Designing a helical minibinder against a Flavobacteriales TPM domain-containing protein

Target, a TPM domain-containing protein from Flavobacteriales: MVKKDRGFFSKKEEKKIVKAIVKAEKKTSGEIRIHIESLPSENHFARAIEVFKQLGMEKTKNRNGVLFHISPADKNLTIIGDQGINEKTPEGLWDEINETVLHYFRQEKFTRGIIKGIKMTGKALKKHFPHQENDENELPNEISQN

Starting binder, 87 residues: MTEEQRAEARELRARIAVVLRKARVVRARIRAVEADYERKRSRKGLDKAERRNIREAYRRAMDDLDEENDRLNAEANRLQRKLEAIQ

Predicted starting complex, target first:
Amino acid sequence: MVKKDRGFFSKKEEKKIVKAIVKAEKKTSGEIRIHIESLPSENHFARAIEVFKQLGMEKTKNRNGVLFHISPADKNLTIIGDQGINEKTPEGLWDEINETVLHYFRQEKFTRGIIKGIKMTGKALKKHFPHQENDENELPNEISQN
Amino acid sequence: MTEEQRAEARELRARIAVVLRKARVVRARIRAVEADYERKRSRKGLDKAERRNIREAYRRAMDDLDEENDRLNAEANRLQRKLEAIQ
Repeated sequence: MVKKDRGFFSKKEEKKIVKAIVKAEKKTSGEIRIHIESLPSENHFARAIEVFKQLGMEKTKNRNGVLFHISPADKNLTIIGDQGINEKTPEGLWDEINETVLHYFRQEKFTRGIIKGIKMTGKALKKHFPHQENDENELPNEISQN
Repeated sequence: MTEEQRAEARELRARIAVVLRKARVVRARIRAVEADYERKRSRKGLDKAERRNIREAYRRAMDDLDEENDRLNAEANRLQRKLEAIQ
């Protein structure tokens, strides 16, 4: 059990992940957040949808939020893109990224896996959702966890 | 929603329920393997060879479970994305 006041990641690890989000958001207008789910769940997809809403991620102007919902206990990653993203996302994109990140998770390389997934997301979304100079950063980049 | 969409959603929900039930079983087995590993590696007096053997047995027990867990989660995600798309 992770202590409440220490979080799943060290401060150094969190800084690396936030830096990766910032770098990815320079390539795409997509708004990326990471959530760490500390408890097992019977339906990770449904839970990820709940968290997406709890974090207010559906309230971006262009419906362009992307959530990485991670359950270390269940070895699960669920990626939720909002309507603005999913309408143009290639079929199988999230599955490909998911598979790559889970490969790192199996080796207990959570930070490296998350950073890889963020990088892949930024690259994949750049084509259809390029970053614009007038884009506002509408969502926090810090890691969410419960 | 049309009647056709309602029928598709019902079928998807049934398929999702099956996959999630299977995933629950696999995750319970994973937790049991992890608990067994923690118990064995926490013993006092273990030498280097004993620690290695415990870790290797853990990896052998876990490899097929991890692969099946990933497969079931991917299937559940695919089905649930389809369900979200028609709702």

The site combined an exposed aromatic patch (target F45 and W94), a polar stretch running into a strand (target D74 to I79), and a helix bearing target L102 and R106. In the starting design, the binder's first helix supplied mostly charged partners for target E42, D74 and K75, while its second ran from target R106 past the strand to the aromatic patch. All structures and outcomes here were computed rather than measured, and are plausible but untested predictions. Substitutions always refer to the binder, and each was made on the best design so far, called the working design.

1. L20W/D66E/R81S ranked far lower than the starting design and could not be placed reliably on the target. Binder R81 had lain against target F45 and W94 and hydrogen-bonded to the backbone of target I79, a reach that serine lacks. The bulkier residue beside target N43, or the longer acid beside target K75, may also have contributed.

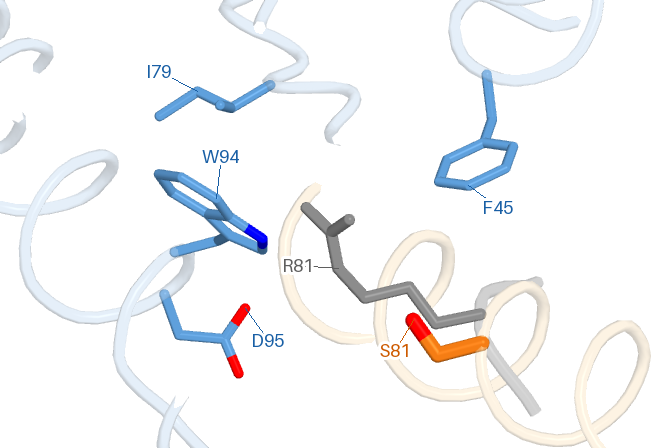
R81S overlaid on the earlier pose, with the old side chain gray, the new one orange, and target F45, I79, W94 and D95 blue. Throughout, dashed lines are the polar contacts of just the one model drawn; the text follows the consensus of the predictions, so the two can differ.

2. R24K/R27Q also ranked far lower, with no dependable binding geometry. Binder R24 had formed a salt bridge with target E42, while binder R27 had paired with target D74 and bonded to the backbone of target S41. Lysine preserves charge and glutamine does not, which makes position 27 the likelier cause, although neither change was tested alone.

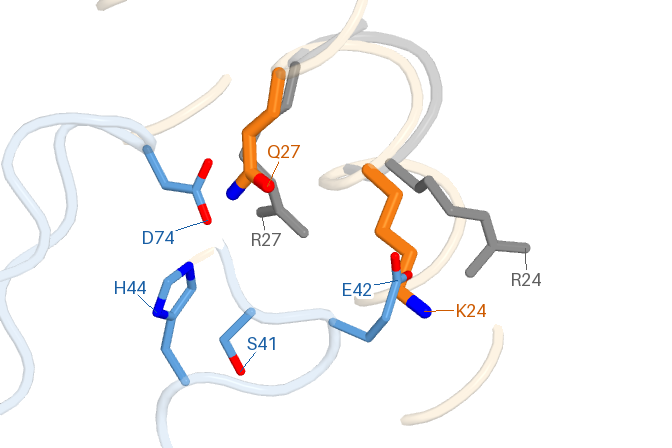
R24K/R27Q on the earlier pose, near target S41, E42 and D74.

3. With L20K/E34P/R81Y, the ranking fell far and the binder's placement became uncertain. Proline removed the acid that had paired with target K75 and, lacking a backbone amide hydrogen, may have disturbed the first helix. Tyrosine might seem suited to the aromatic patch, but its effect could not be separated from the others.

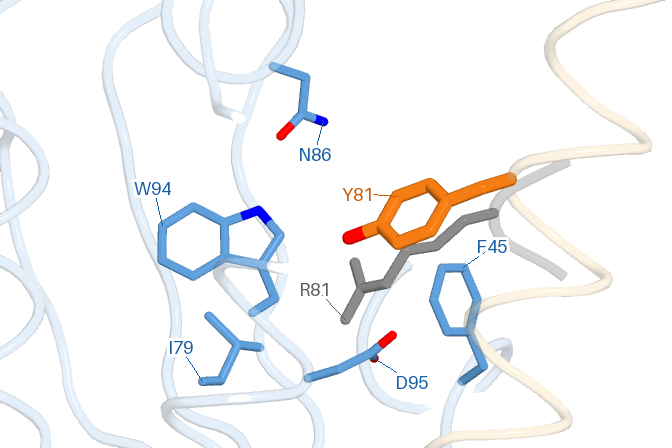
R81Y on the earlier pose, beside target F45, W94 and D95.

4. E34P/Y58H/R81Q ranked far below the working design. No trustworthy complex emerged, so only the old contacts offered clues. Binder Y58 had merely grazed target K75, leaving the proline within a helix and the shorter, neutral side chain at position 81 as the stronger suspects.

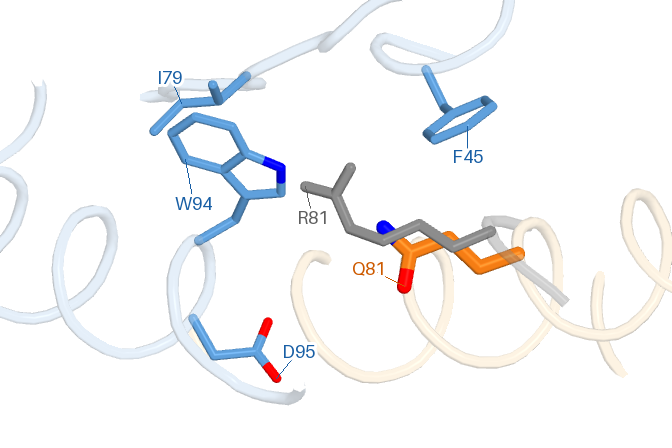
R81Q with target F45, I79, W94 and D95.

5. The E34Y/Q80L design ranked far lower. Binder Y34 only brushed target E108, where glutamate had made a salt bridge with target K75. Binder L80 still rested on target F45 but could not reproduce glutamine's hydrogen bond to target N43. These polar losses probably outweighed the new packing between binder R24 and target E42.

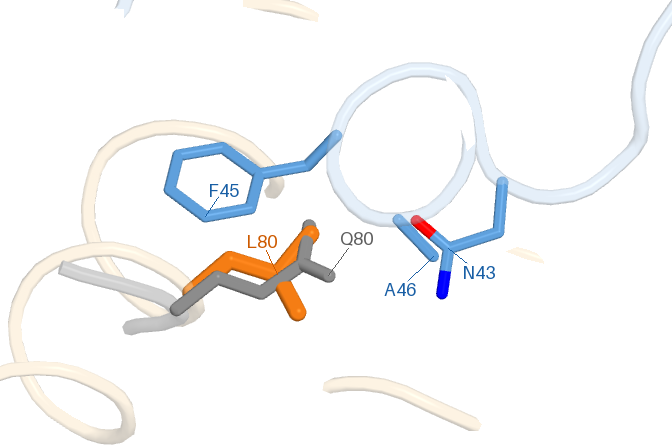
Q80L beside target N43, F45 and A46.

6. N69H/N73I ranked far lower, and its position on the target was unresolved. Binder N69 had hydrogen-bonded to the backbone of target D74, and binder N73 to target N76. Small amides suit such a polar stretch, and introducing a ring and a branched hydrocarbon together may have spoiled the fit.

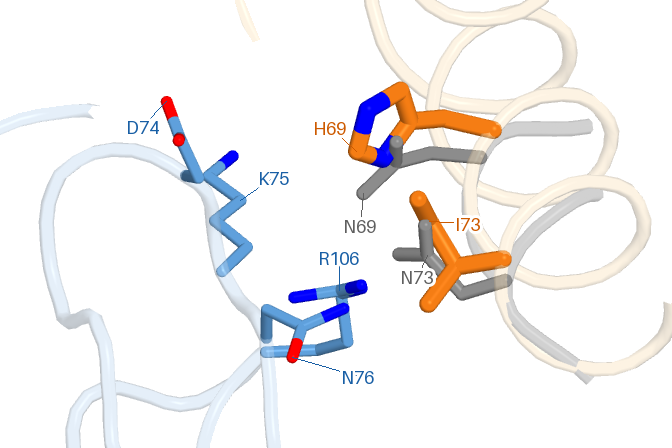
N69H/N73I on the earlier pose, facing target D74, K75 and N76.

7. L20Y/D70F came out far lower, again without a reliable arrangement of the two chains. Binder D70 had touched target L102 and formed a salt bridge with target R106, while binder L20 had leaned on target N43. The aromatic replacements removed that charge pair and may have been too large for either space.

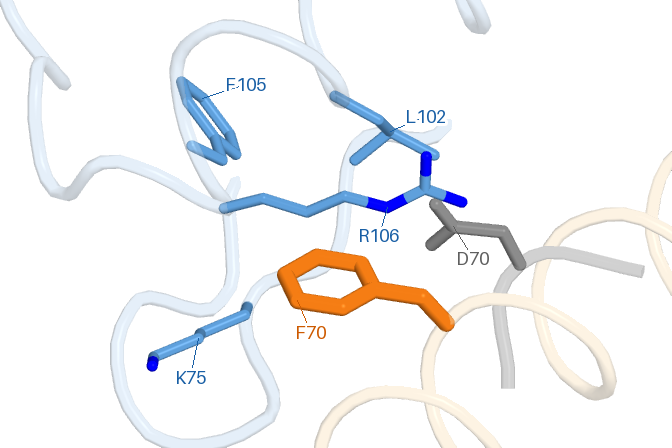
D70F among target K75, L102, F105 and R106.

8. R24K/R31E ranked far lower and gave no credible docking. Binder R31 had formed a salt bridge with target D74, so glutamate would be expected to turn attraction into repulsion. However, R24K was shared with design 2, and a cost from altering the partner of target E42 could not be excluded.

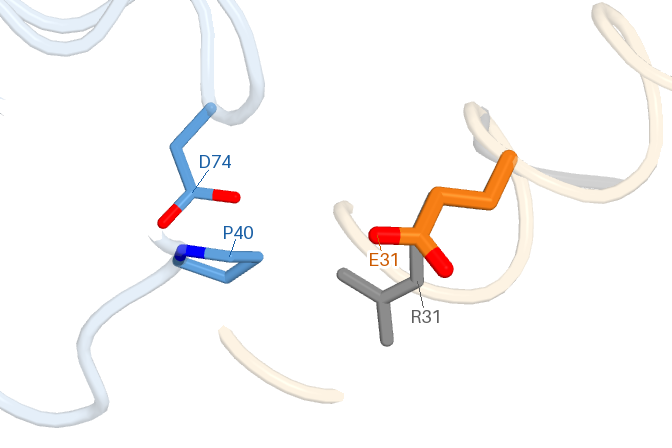
R31E on the earlier pose, near target P40 and D74.

9. For R24N/Q80V/R81W, the ranking was far lower and the modelled complex doubtful. The substitutions removed the binder's charged partner for target E42, its amide partner for target N43, and the arginine that had reached the backbone of target I79. Any aromatic contact that tryptophan could offer apparently did not compensate.

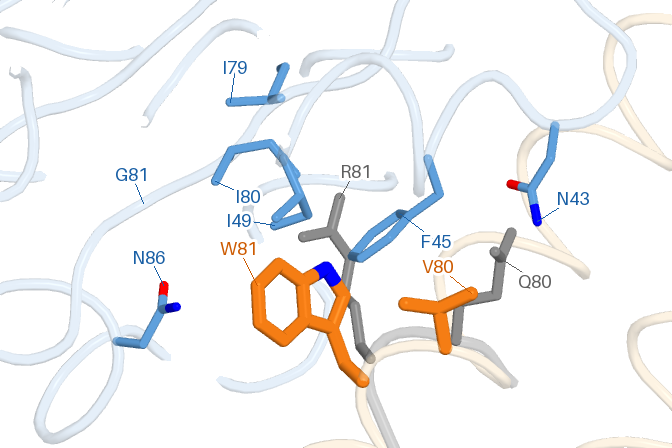
Q80V/R81W on the earlier pose, with target N43, F45, I49 and I79.

10. R27Q/D66P/N73T ranked lower, leaving the starting sequence as the working design. Binder Q27 made no lasting contact, P66 stayed against target R106 but lost the salt bridge to target K75, and binder T73 scarcely reached target N76. Binder N69 also lost its bond to the backbone of target D74, so the losses extended along the polar stretch.

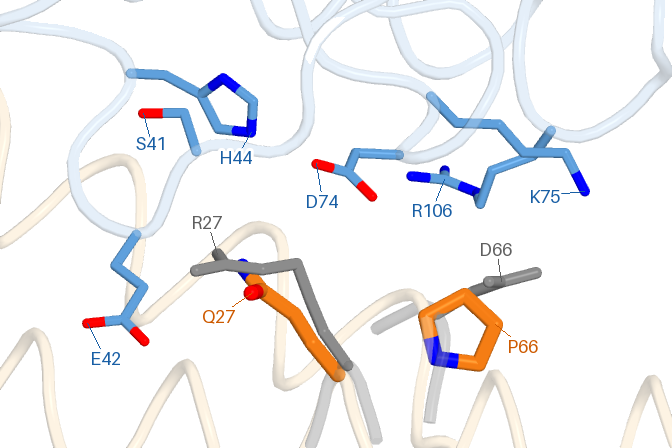
R27Q/D66P with target S41, D74, K75 and R106.

11. R10A/I30M/D70S ranked higher and became the working design. Binder position 10 made no steady contact before or after, and position 30 still only skimmed target K75. Binder S70 replaced the salt bridge to target R106 with a hydrogen bond and packing. Elsewhere, binder Y58 gained a hydrogen bond and R59 a salt bridge, both with target E108, although binder E34 lost its pairing with target K75 and binder R59 approached that like charge. The small serine may have let the helix settle differently, but its contribution was not isolated.

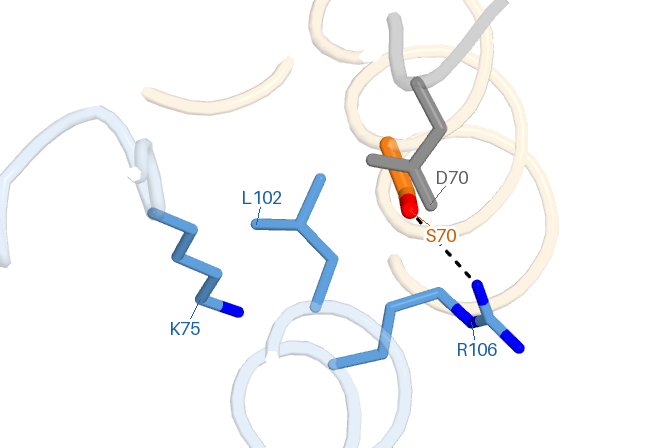
D70S beside target K75, L102 and R106.

12. Adding N73Q/E84L raised the ranking, and both were carried forward. Longer by a methylene, binder Q73 kept its contacts with target N76 while reaching the backbone of target K75 and L77 and the side chain of target L102. Binder L84 had no steady contact where glutamate had met target F45 and I49, and binder S70 lost its packing against target R106. The glutamine's reach therefore seemed the likelier source of the gain.

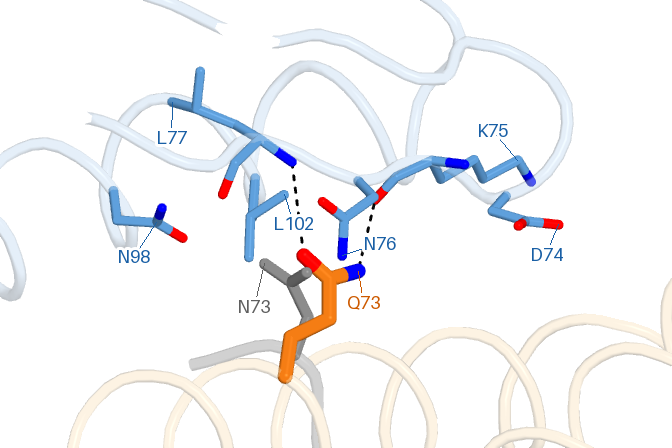
N73Q with target K75, N76, L77 and L102.

13. M30I/Q73N, which restored two starting residues, ranked lower. Binder N73 contacted only target N76, giving up the backbone bonds and target L102, consistent with a benefit from the longer amide. Binder I30 made no steady contact, and the links from binder R31 to target D74 and binder Y58 to target E108 also disappeared.

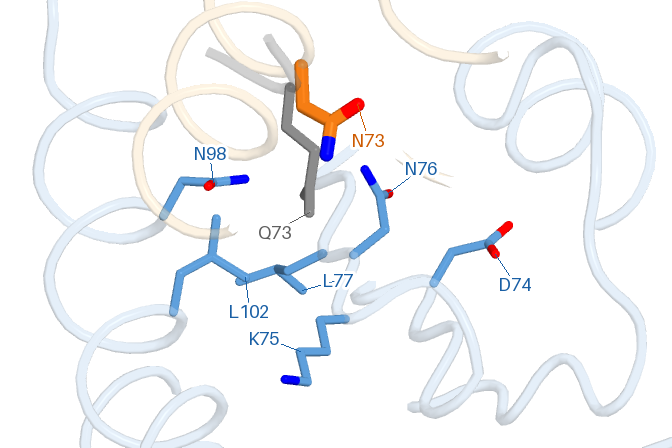
Q73N with target K75, N76, L77 and L102.

14. L20M/R59N ranked far below the working design. Methionine lay against target N43 as leucine had. Binder N59 escaped the like charge of target K75 but also lost the salt bridge to target E108. That loss may have mattered, although the contacts did not readily explain so large a fall.

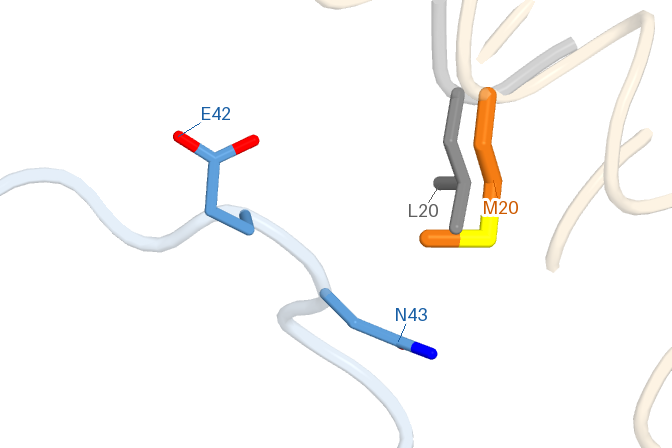
L20M beside target E42 and N43.

15. The L20N/R59E/E67T design ranked lower. Binder N20 made only glancing contact with target E42 and N43, and binder E59 could not pair with the acidic target E108. Binder position 67 remained marginal to target R106. Binder R31 also lost its salt bridge to target D74, and binder D66 its packing against target K75, so the cost may have been spread widely.

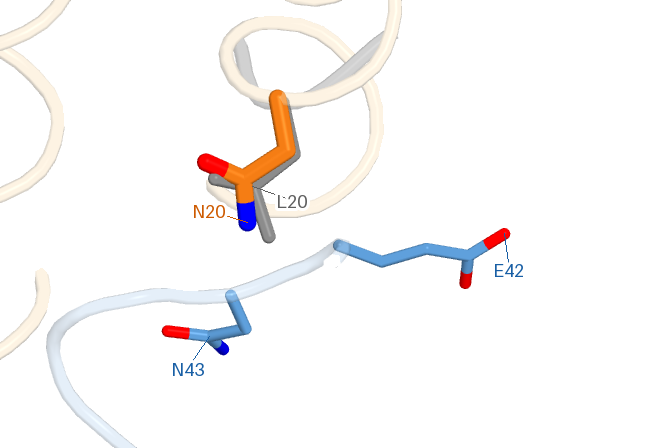
L20N beside target E42 and N43.

16. Q73V/A74I ranked higher and became the working design. Binder V73 gave up glutamine's hydrogen bonds but stayed against target N76 and L102. Binder I74 reached target D95, E99 and L102, where alanine had made no steady contact, and binder S70 also met that leucine. New hydrogen bonds joined binder R27 to target N76 and binder N69 to the backbone of target K75. Nonpolar cover around target L102, with other residues bonding to the strand, plausibly explained the pair's gain.

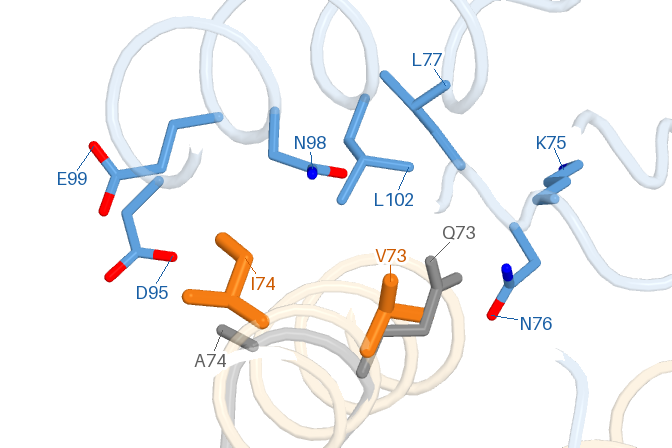
Q73V/A74I among target N76, D95, E99 and L102.

17. R27K/E67D/R81K preserved every charge and ranked far lower. Binder K27 still paired with target D74, exchanging a bond to target N76 for one to the backbone of target S41. Binder D67 gained a salt bridge to target R106 as binder S70 lost its hydrogen bond there. Binder K81 kept target F45 but lost arginine's packing against target W94 and its salt bridge to target D95. Side-chain shape thus appeared to matter beyond charge, perhaps especially the flat guanidinium group at position 81.

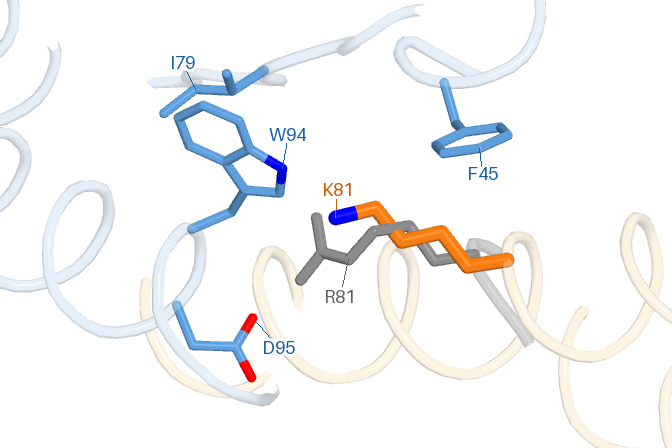
R81K with target F45, W94 and D95.

18. With S70D/V73N, the design ranked lower. Binder D70 regained its salt bridge to target R106, and binder N73 bonded to target N76 and the backbone of target L77. However, position 73 left target L102, and the bonds from binder R27 to target N76 and binder Y58 to target E108 were lost. The new polar contacts apparently did not repay those losses.

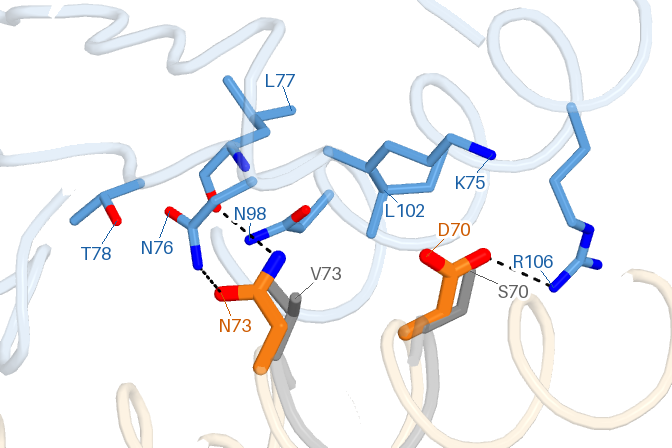
S70D/V73N with target N76, L77, L102 and R106.

19. S70A/R81D ranked far lower, and no reliable complex was predicted. Alanine removed the hydroxyl that had bonded to target R106. Aspartate at binder position 81 was probably too short to cover target F45 and W94, and would have brought a negative charge toward target D95.

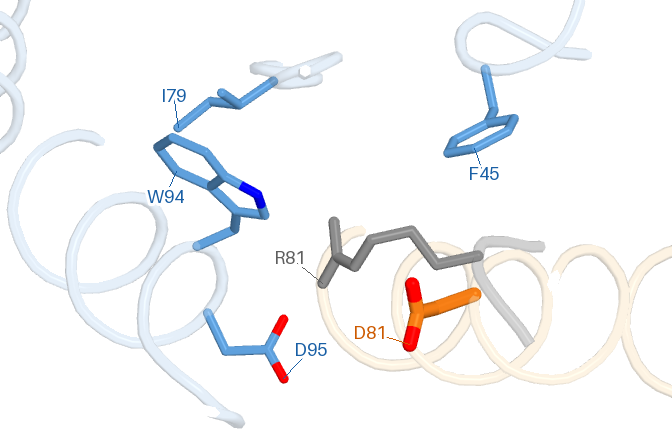
R81D on the earlier pose, near target F45, W94 and D95.

The best design overall was design 16: MTEEQRAEAAELRARIAVVLRKARVVRARMRAVEADYERKRSRKGLDKAERRNIREAYRRAMDDLDEENSRLVIEANRLQRKLLAIQ

It carried R10A/I30M/D70S/N73V/A74I/E84L and ranked far higher than the start, with a confidently predicted interface. In that model, binder L84 rested on target F45, while binder R59 remained near target K75 without a steady salt bridge to target E108.

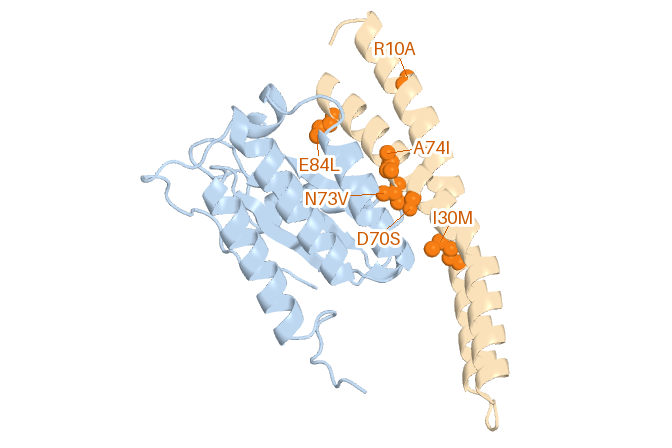
The final complex, with the target pale blue, the binder pale orange, and side chains that differ from the start as orange spheres.

For this target, the predictions favored a compact nonpolar center flanked by polar contacts. Binder V73 and I74 covered target L102, beside a small hydroxyl at position 70 that bonded to target R106. Binder amides N69 and N77 engaged the target's backbone along the polar stretch, and binder Q80 linked target N43 and F45. Arginine was favored at binder position 27, facing target D74 and N76, and at position 81, spanning target F45, W94 and D95. An acid at binder position 66 paired with target K75, and binder Y58 bonded to target E108.

The predictions disfavored designs with proline in either helix, charge reversal opposite the target's acids, or aromatic bulk at binder positions 20 and 70. Every design that replaced binder L20, R24, R27, R59 or R81 ranked lower, even when lysine stood in for arginine. Because substitutions always came in groups, these preferences are better supported as combinations than as rules for single residues.